The starting design was an 86-residue minibinder that laid its third and fourth helices against the target, a DUF2171 domain-containing protein from Alphaproteobacteria.

Target sequence: MVDFAKIKKNAEIIGADGVHVGTVDQIEPHRIRLKKEGTAPRQNHYISVGLIADIENGTVRLSANADVAVTLED

Starting binder: SILSAAEKKEIERIVRSFIKNRGLRKVFYSEVKRDFPDISVDEAKKVVNAYRKYVRAKKGKASERQLISALKQILEAAVKEHRLRQ

Predicted structure:
């Protein structure tokens, strides 16, 4: 069982395929807020904790490939 | 917990609107029947909207295998989110 309490601010988030998705800014009970990256015109973006497959060595791995995971961002 | 006839009909309408490929609709119903039989209308909307976003991002270049894989991954995430909220 994944221990969501182990998710830390600044942790990298990767898809199931190992491709970078984003970086943790804030942990909420049911979702993770992502840091704004570069000059991208993104507002606040969230990923559901339901996408988390594993937390390994401080990295959050998702159960979906990165290109699928971005379609699930709020 | 048991979907009404009206709720089932609304989900069917949404799925037909968002998933044009008949084979992909069959995948949706098969996975839901097996793993997510109590899916809500709102949860179905989120799934098919994510699927539609994926299709649009691939600009029609995604293979059928990629579409099936993406839909299954989206449904799996929705099931896990549902279970975590209970």
């Amino acid at each position: 069982m994944v221990d969501f309490a182990k998710i830390k601010k600044n942790a990298e988030i990767i898809g199931a395929d190992g491709v970078h998705v984003g970086t943790v800014d804030q942990i909420e009970p049911h979702r993770i807020r992502l840091k704004k990256e570069g000059t991208a015109p993104r507002q606040n973006h969230y990923i559901s904790v339901g996408l988390i497959a594993d937390i390994e060595n401080g990295t959050v791995r998702l159960s979906a490939n990165a290109d699928v995971a971005v379609t699930l961002e709020d | 917990s048991i979907l009404s006839a009206a709720e089932k009909k609304e989900i069917e309408r949404i799925v037909r609107s968002f998933i044009k490929n008949r084979g992909l609709r069959k995948v949706f119903y098969s996975e839901v029947k097996r793993d997510f039989p109590d899916i809500s209308v709102d949860e179905a909307k989120k799934v098919v909207n994510a699927y539609r976003k994926y299709v649009r991002a691939k600009k029609g270049k995604a293979s059928e295998r990629q579409l099936i894989s993406a839909l299954k991954q989206i449904l799996e995430a929705a099931v896990k989110e549902h279970r975590l909220r209970q």

From helix 3, the binder's Ala50, Lys53 and Tyr54 covered a target helix bearing Asp67, Val68, Thr71 and Leu72, while binder Lys58 formed a salt bridge with that aspartate. From helix 4, Gln73 and Ile74 converged on target Val68, and the binder's Ala77, Lys80, Glu81 and Leu84 lined the target stretch from Ser48 to Ile52.

All structures and effects here were computed, not measured in an experiment. Each variant was made from the best design so far, called the template.

## Variant 1

I74F, E81Y and R85W were predicted to be very harmful. Binder Ile74 had nestled against target Val68 and Leu72, Glu81 had hydrogen-bonded to target Ser48, and Arg85 had grazed target His30. Three aromatic rings may have been hard to accommodate, but no reliable bound structure emerged to show this.

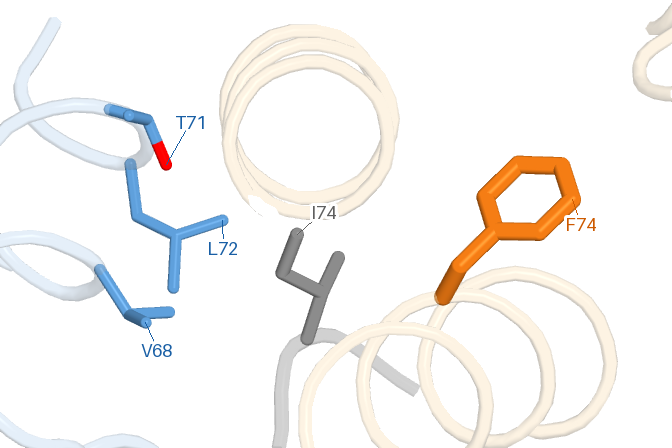
I74F, overlaid on the template's pose near target Val68, Thr71 and Leu72, with the old side chain gray, the new one orange and target residues blue. Each close-up shows one of several predicted models, with close polar atoms joined by dashes; the text counts only contacts that most of the models share.

## Variant 2

With K53I, Y54N and L84A, the binder was predicted to bind far worse and could not be placed with confidence. The original side chains had covered target Val49, Asp67, Val68 and Thr71, so shrinking two of them probably removed useful nonpolar surface.

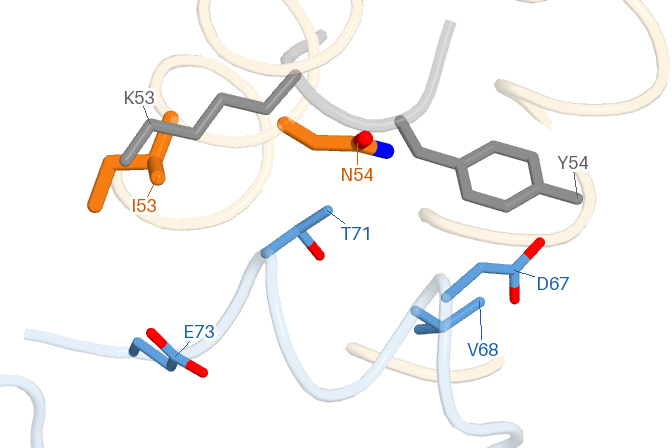
Y54N and K53I beside target Asp67, Val68, Thr71 and Glu73.

## Variant 3

E31M, A50S and K80R were expected to help, and this variant became the template. Binder Ser50 gave up alanine's contact with target Leu72 but hydrogen-bonded to the backbone of target Thr71. Binder Arg80 bonded to target Ser63, replacing lysine's contacts with target Gly50 and Ile52. Position 31 had no lasting contact, and binder Ala77 left target Leu51. Either new bond may have contributed, though neither was tested alone.

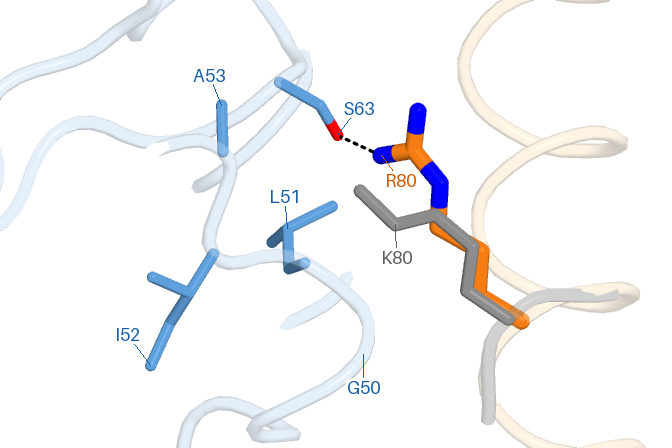
K80R among target Gly50, Leu51, Ile52 and Ser63.

## Variant 4

The combination of M31N, Q66E and R80K was inferior by the score. Binder Lys80 returned to target Gly50, forfeiting the bond to target Ser63, while positions 31 and 66 stayed off the interface. Binder Ser50 also lost target Thr71, whose backbone bonded to binder Lys53 instead. The losses in this rearrangement apparently outweighed the gains.

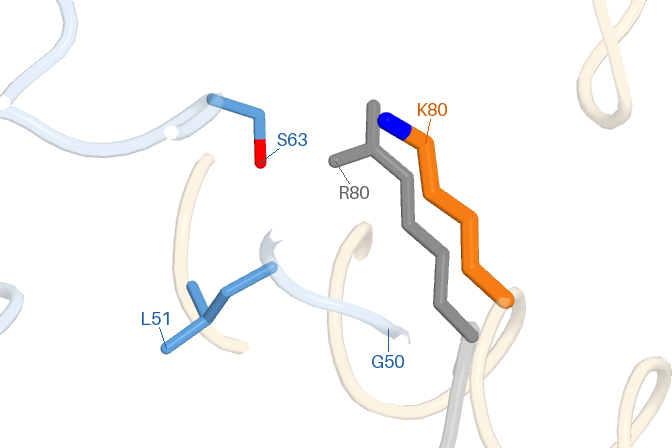
R80K near target Gly50, Leu51 and Ser63.

## Variant 5

K53V, R80Y and E81R were expected to hurt badly. Binder Val53 still rested on target Thr71, but Tyr80 and Arg81 only skimmed the surface, and the hydrogen bonds to target Ser63 and Ser48 disappeared. Losing both with little in return was a plausible cause.

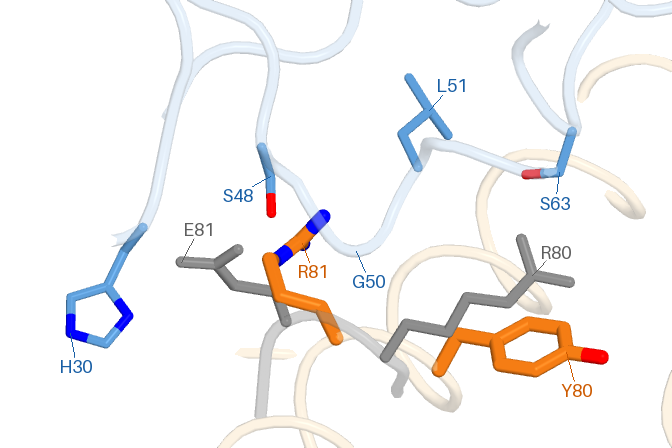
R80Y and E81R near target Ser48, Gly50 and Ser63.

## Variant 6

Much worse binding was predicted for Y54M, Q73E and R80N, and the complex was uncertain. Binder Gln73 had lain against target Ala64 and Val68 and bonded to the backbone of target Asn65. Glutamate cannot donate a hydrogen bond as glutamine does, although losing the binder's Tyr54 ring or its Arg80 bond could also have mattered.

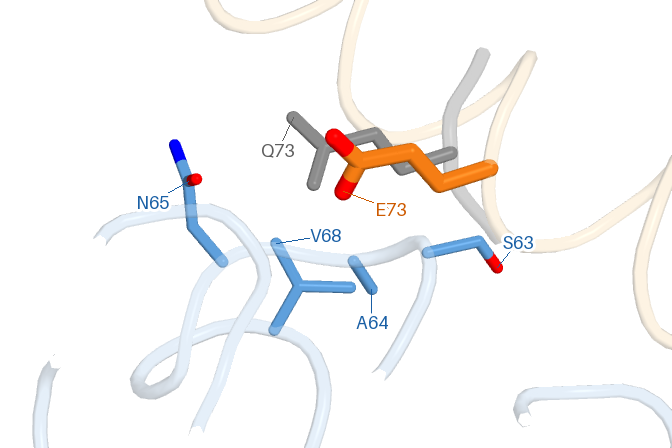
Q73E beside target Ala64, Asn65 and Val68.

## Variant 7

Y51F, Y54F and R80K were predicted to be harmless but offered no gain, so the template stayed. Binder Phe54 covered target Asp67 and Val68 as tyrosine had, suggesting that the hydroxyl was dispensable. Binder Lys80 exchanged the bond to target Ser63 for backbone bonds at target Gly50 and Ile52, while binder position 51 remained without a stable contact.

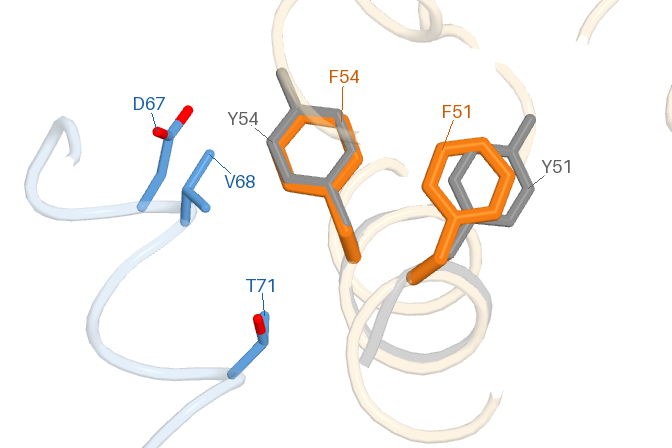
Y54F and Y51F, shown with target Asp67, Val68 and Thr71.

## Variant 8

Predicted binding was about unchanged by L3F, Y54F and Q66E, which were not carried forward. Binder positions 3 and 66 lay outside the interface, and Phe54 again preserved the ring's contacts with target Asp67 and Val68.

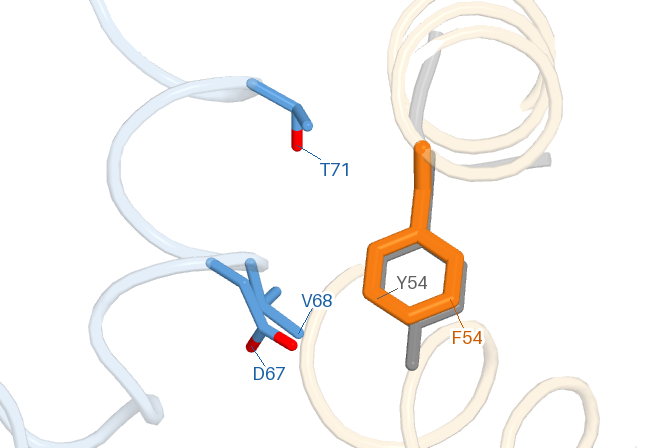
Y54F against target Asp67, Val68 and Thr71.

## Variant 9

Y54M, E81N and R85G gave a variant far inferior by the score. Binder Asn81 kept the bond to target Ser48 and added one to the backbone of target Gly50, while position 85 remained marginal. However, binder Met54 shifted from target Asp67 and Val68 to Thr71, which binder Ser50 released. Binder Gln73 also lost target Val68, so uncovering that valine may have cost more than the extra bond repaid.

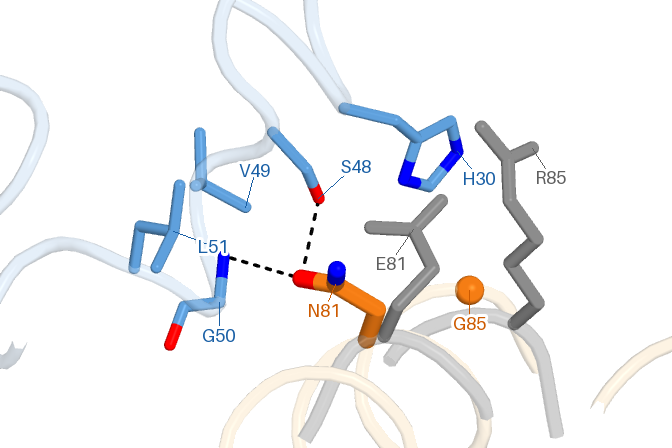
E81N and R85G near target His30, Ser48 and Gly50.

## Variant 10

Together, D35F, Y54F and R80K were expected to hurt. Binder Phe54 kept its contacts, Phe35 found no lasting partner, and Lys80 only brushed target Gly50 and Ser63. Since Y54F and R80K had been tolerated together in variant 7, suspicion fell on D35F, though its contacts offered no explanation.

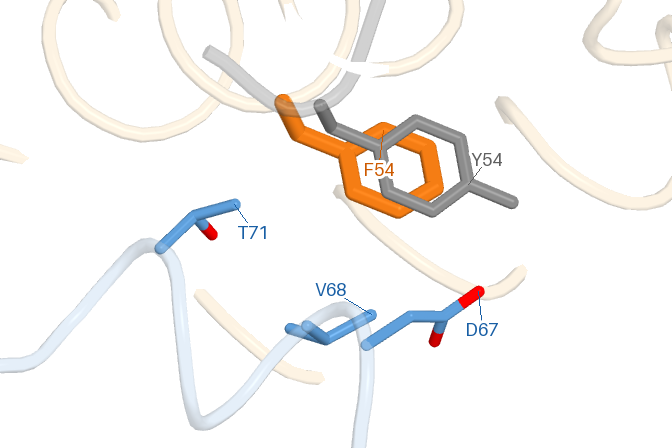
Y54F beside target Asp67, Val68 and Thr71.

## Variant 11

The variant carrying Y54Q, K58R and R85Q was predicted to bind much worse, with no dependable placement on the target. Arginine retained the charge that had paired binder Lys58 with target Asp67, and position 85 had been peripheral. Losing the ring over target Val68 seemed the likeliest cause, although arginine's different shape could also have interfered.

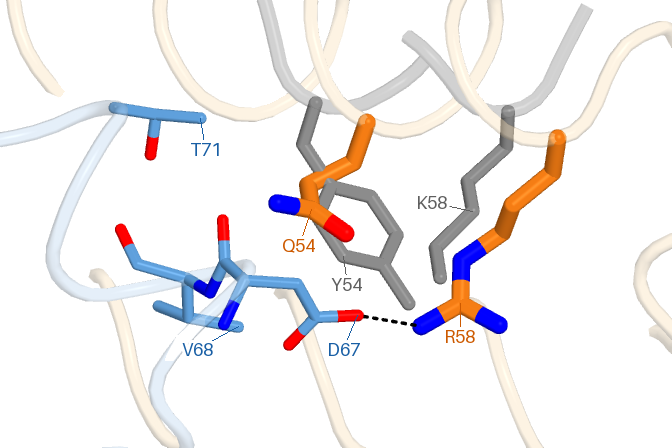
Y54Q and K58R near target Asp67, Val68 and Thr71.

## Variant 12

S50Q, R80S and E81F were predicted to be roughly neutral, leaving the template in place. All three positions lost their hydrogen bonds but found substitutes. Gln50 leaned on target Leu72, Ser80 bonded to the backbone of target Gly50, and Phe81 lay over target Ser48 and Gly50. Binder Tyr54 also gained a bond to target Asp67, and the exchanges apparently balanced.

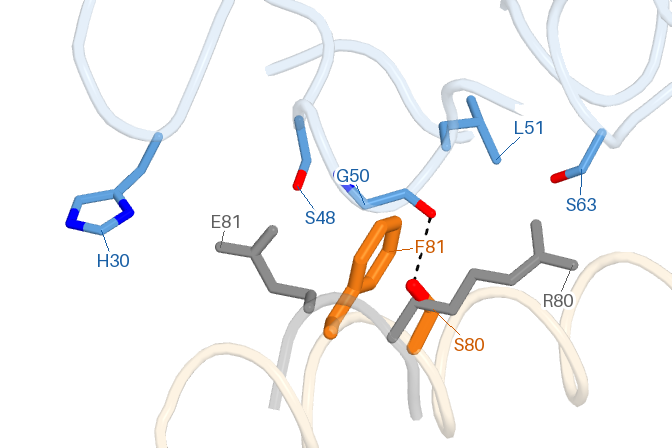
E81F and R80S near target Ser48, Gly50 and Ser63.

## Variant 13

By the score, Y54N with R80K and R85Y was greatly inferior. Binder Asn54 bonded to the backbone of target Asp67 but no longer covered Val68, and binder Ile74 lost target Leu72. Contacts from Lys80 to target Gly50 and from Tyr85 to target His30 did not compensate, suggesting that a small polar group was a poor substitute for the ring.

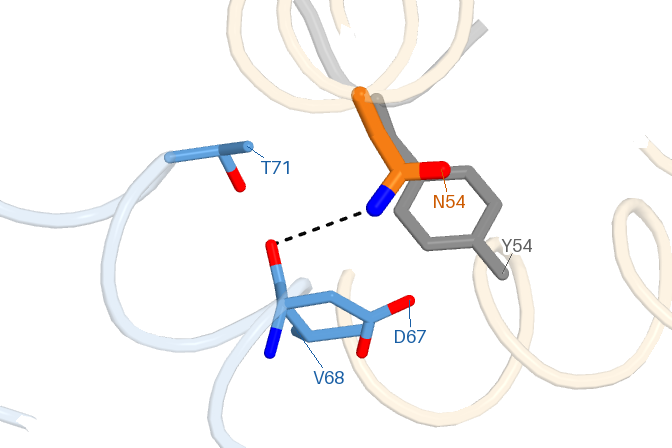
Y54N beside target Asp67, Val68 and Thr71.

## Variant 14

A70M, Q73W and E81S were predicted to be severely harmful, and no trustworthy complex was obtained. Binder Ala70 and Gln73 had both bordered target Val68, so enlarging them may have caused crowding. Binder Ser81 may also have been too short to reach target Ser48.

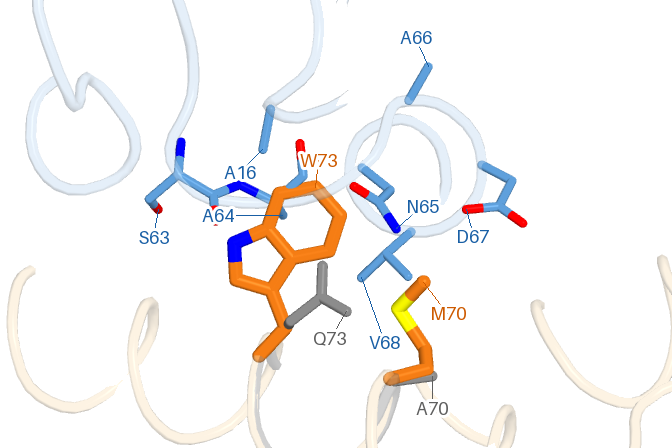
Q73W and A70M, overlaid on the template's pose near target Ala64, Asn65 and Val68.

## Variant 15

With I39F, A78R and R80K, the binder was predicted to bind better and became the template. Neither Phe39 nor Arg78 steadily touched the target, and Lys80 lost arginine's bond to target Ser63. Elsewhere, binder Ala77 gained target Leu72 and Arg85 settled against target His30, while Ile74 left target Val68. The benefit may have come indirectly, through the seating of helix 4, but the contacts did not clearly explain it.

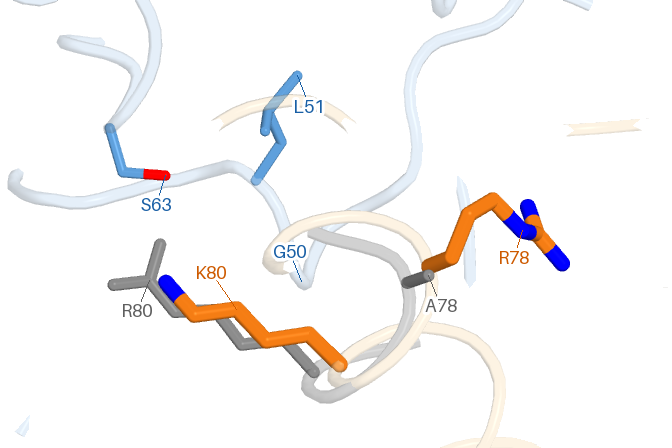
R80K and A78R, shown with target Gly50, Leu51 and Ser63.

## Variant 16

Worse binding was predicted for L24D, M31D and Y54F. Binder Phe54 held the ring's usual contacts, and neither new aspartate engaged the target. Binder Glu81, however, lost its bond to target Ser48 and approached the like charge of target Asp74. Aspartate is a poor helix former, so two in helix 2 might have disturbed the interface from a distance.

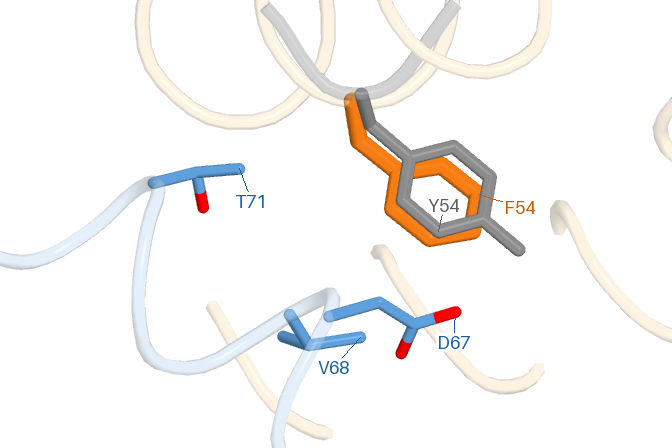
Y54F near target Asp67, Val68 and Thr71.

## Variant 17

K53H, K58R and Q73R were expected to hurt greatly, and the binder's position became uncertain. The template had used these sites to touch target Thr71, pair with Asp67 and bond to the Asn65 backbone. A longer, charged side chain may have fitted poorly at position 73, but the three effects could not be separated.

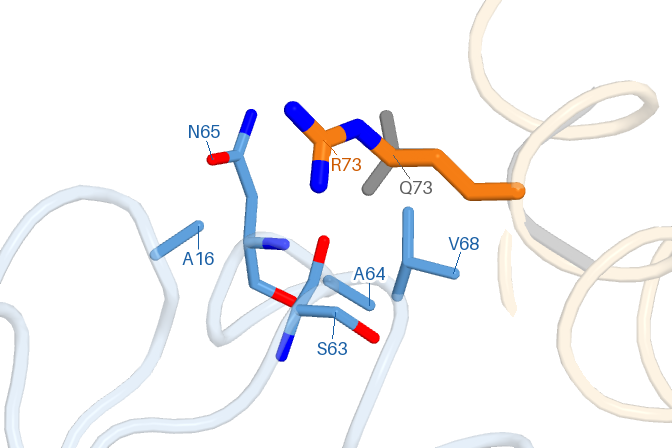
Q73R, overlaid on the template's pose near target Ala64, Asn65 and Val68.

## The final design and what the target favored

Variant 15 was the best overall, with a confidently modelled interface and better predicted binding than the start. It carried E31M, I39F, A50S and A78R, with position 80 back at lysine.

Final binder: SILSAAEKKEIERIVRSFIKNRGLRKVFYSMVKRDFPDFSVDEAKKVVNSYRKYVRAKKGKASERQLISALKQILEARVKEHRLRQ

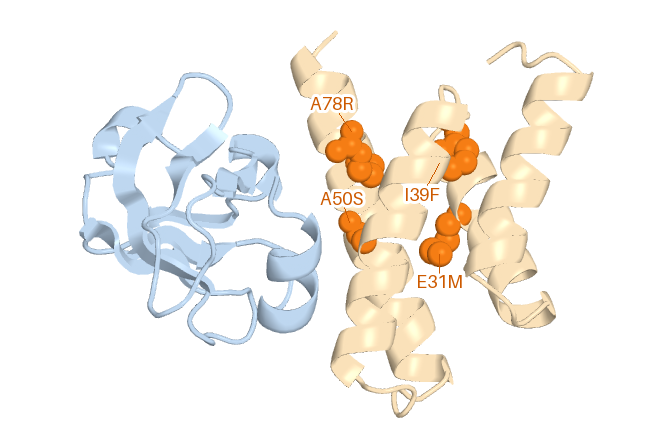
The final complex, with the target pale blue, the binder pale orange and side chains that differ from the start as orange spheres.

The predictions most consistently favored an aromatic ring at binder position 54, over target Asp67 and Val68. Phenylalanine could stand in for tyrosine, whereas every variant with asparagine, glutamine or methionine there fared far worse. They also favored keeping binder Gln73 as an amide against the target's Asn65 backbone, Lys58 opposite target Asp67, and Lys53 on target Thr71. Nonpolar support came from binder Ile74 and Ala77 on target Leu72, and from Leu84 on target Val49.

Binder Ser50 and Glu81 supplied hydrogen bonds to target Thr71 and Ser48, although one variant replaced both with packing at no predicted cost. Position 80 was more permissive, accepting lysine, arginine or serine. The predictions argued against losing the ring at 54, adding bulk at 70, 73 or 74, and giving up hydrogen bonds without compensating contacts. Because mutations always came in threes, each of these preferences remained an inference.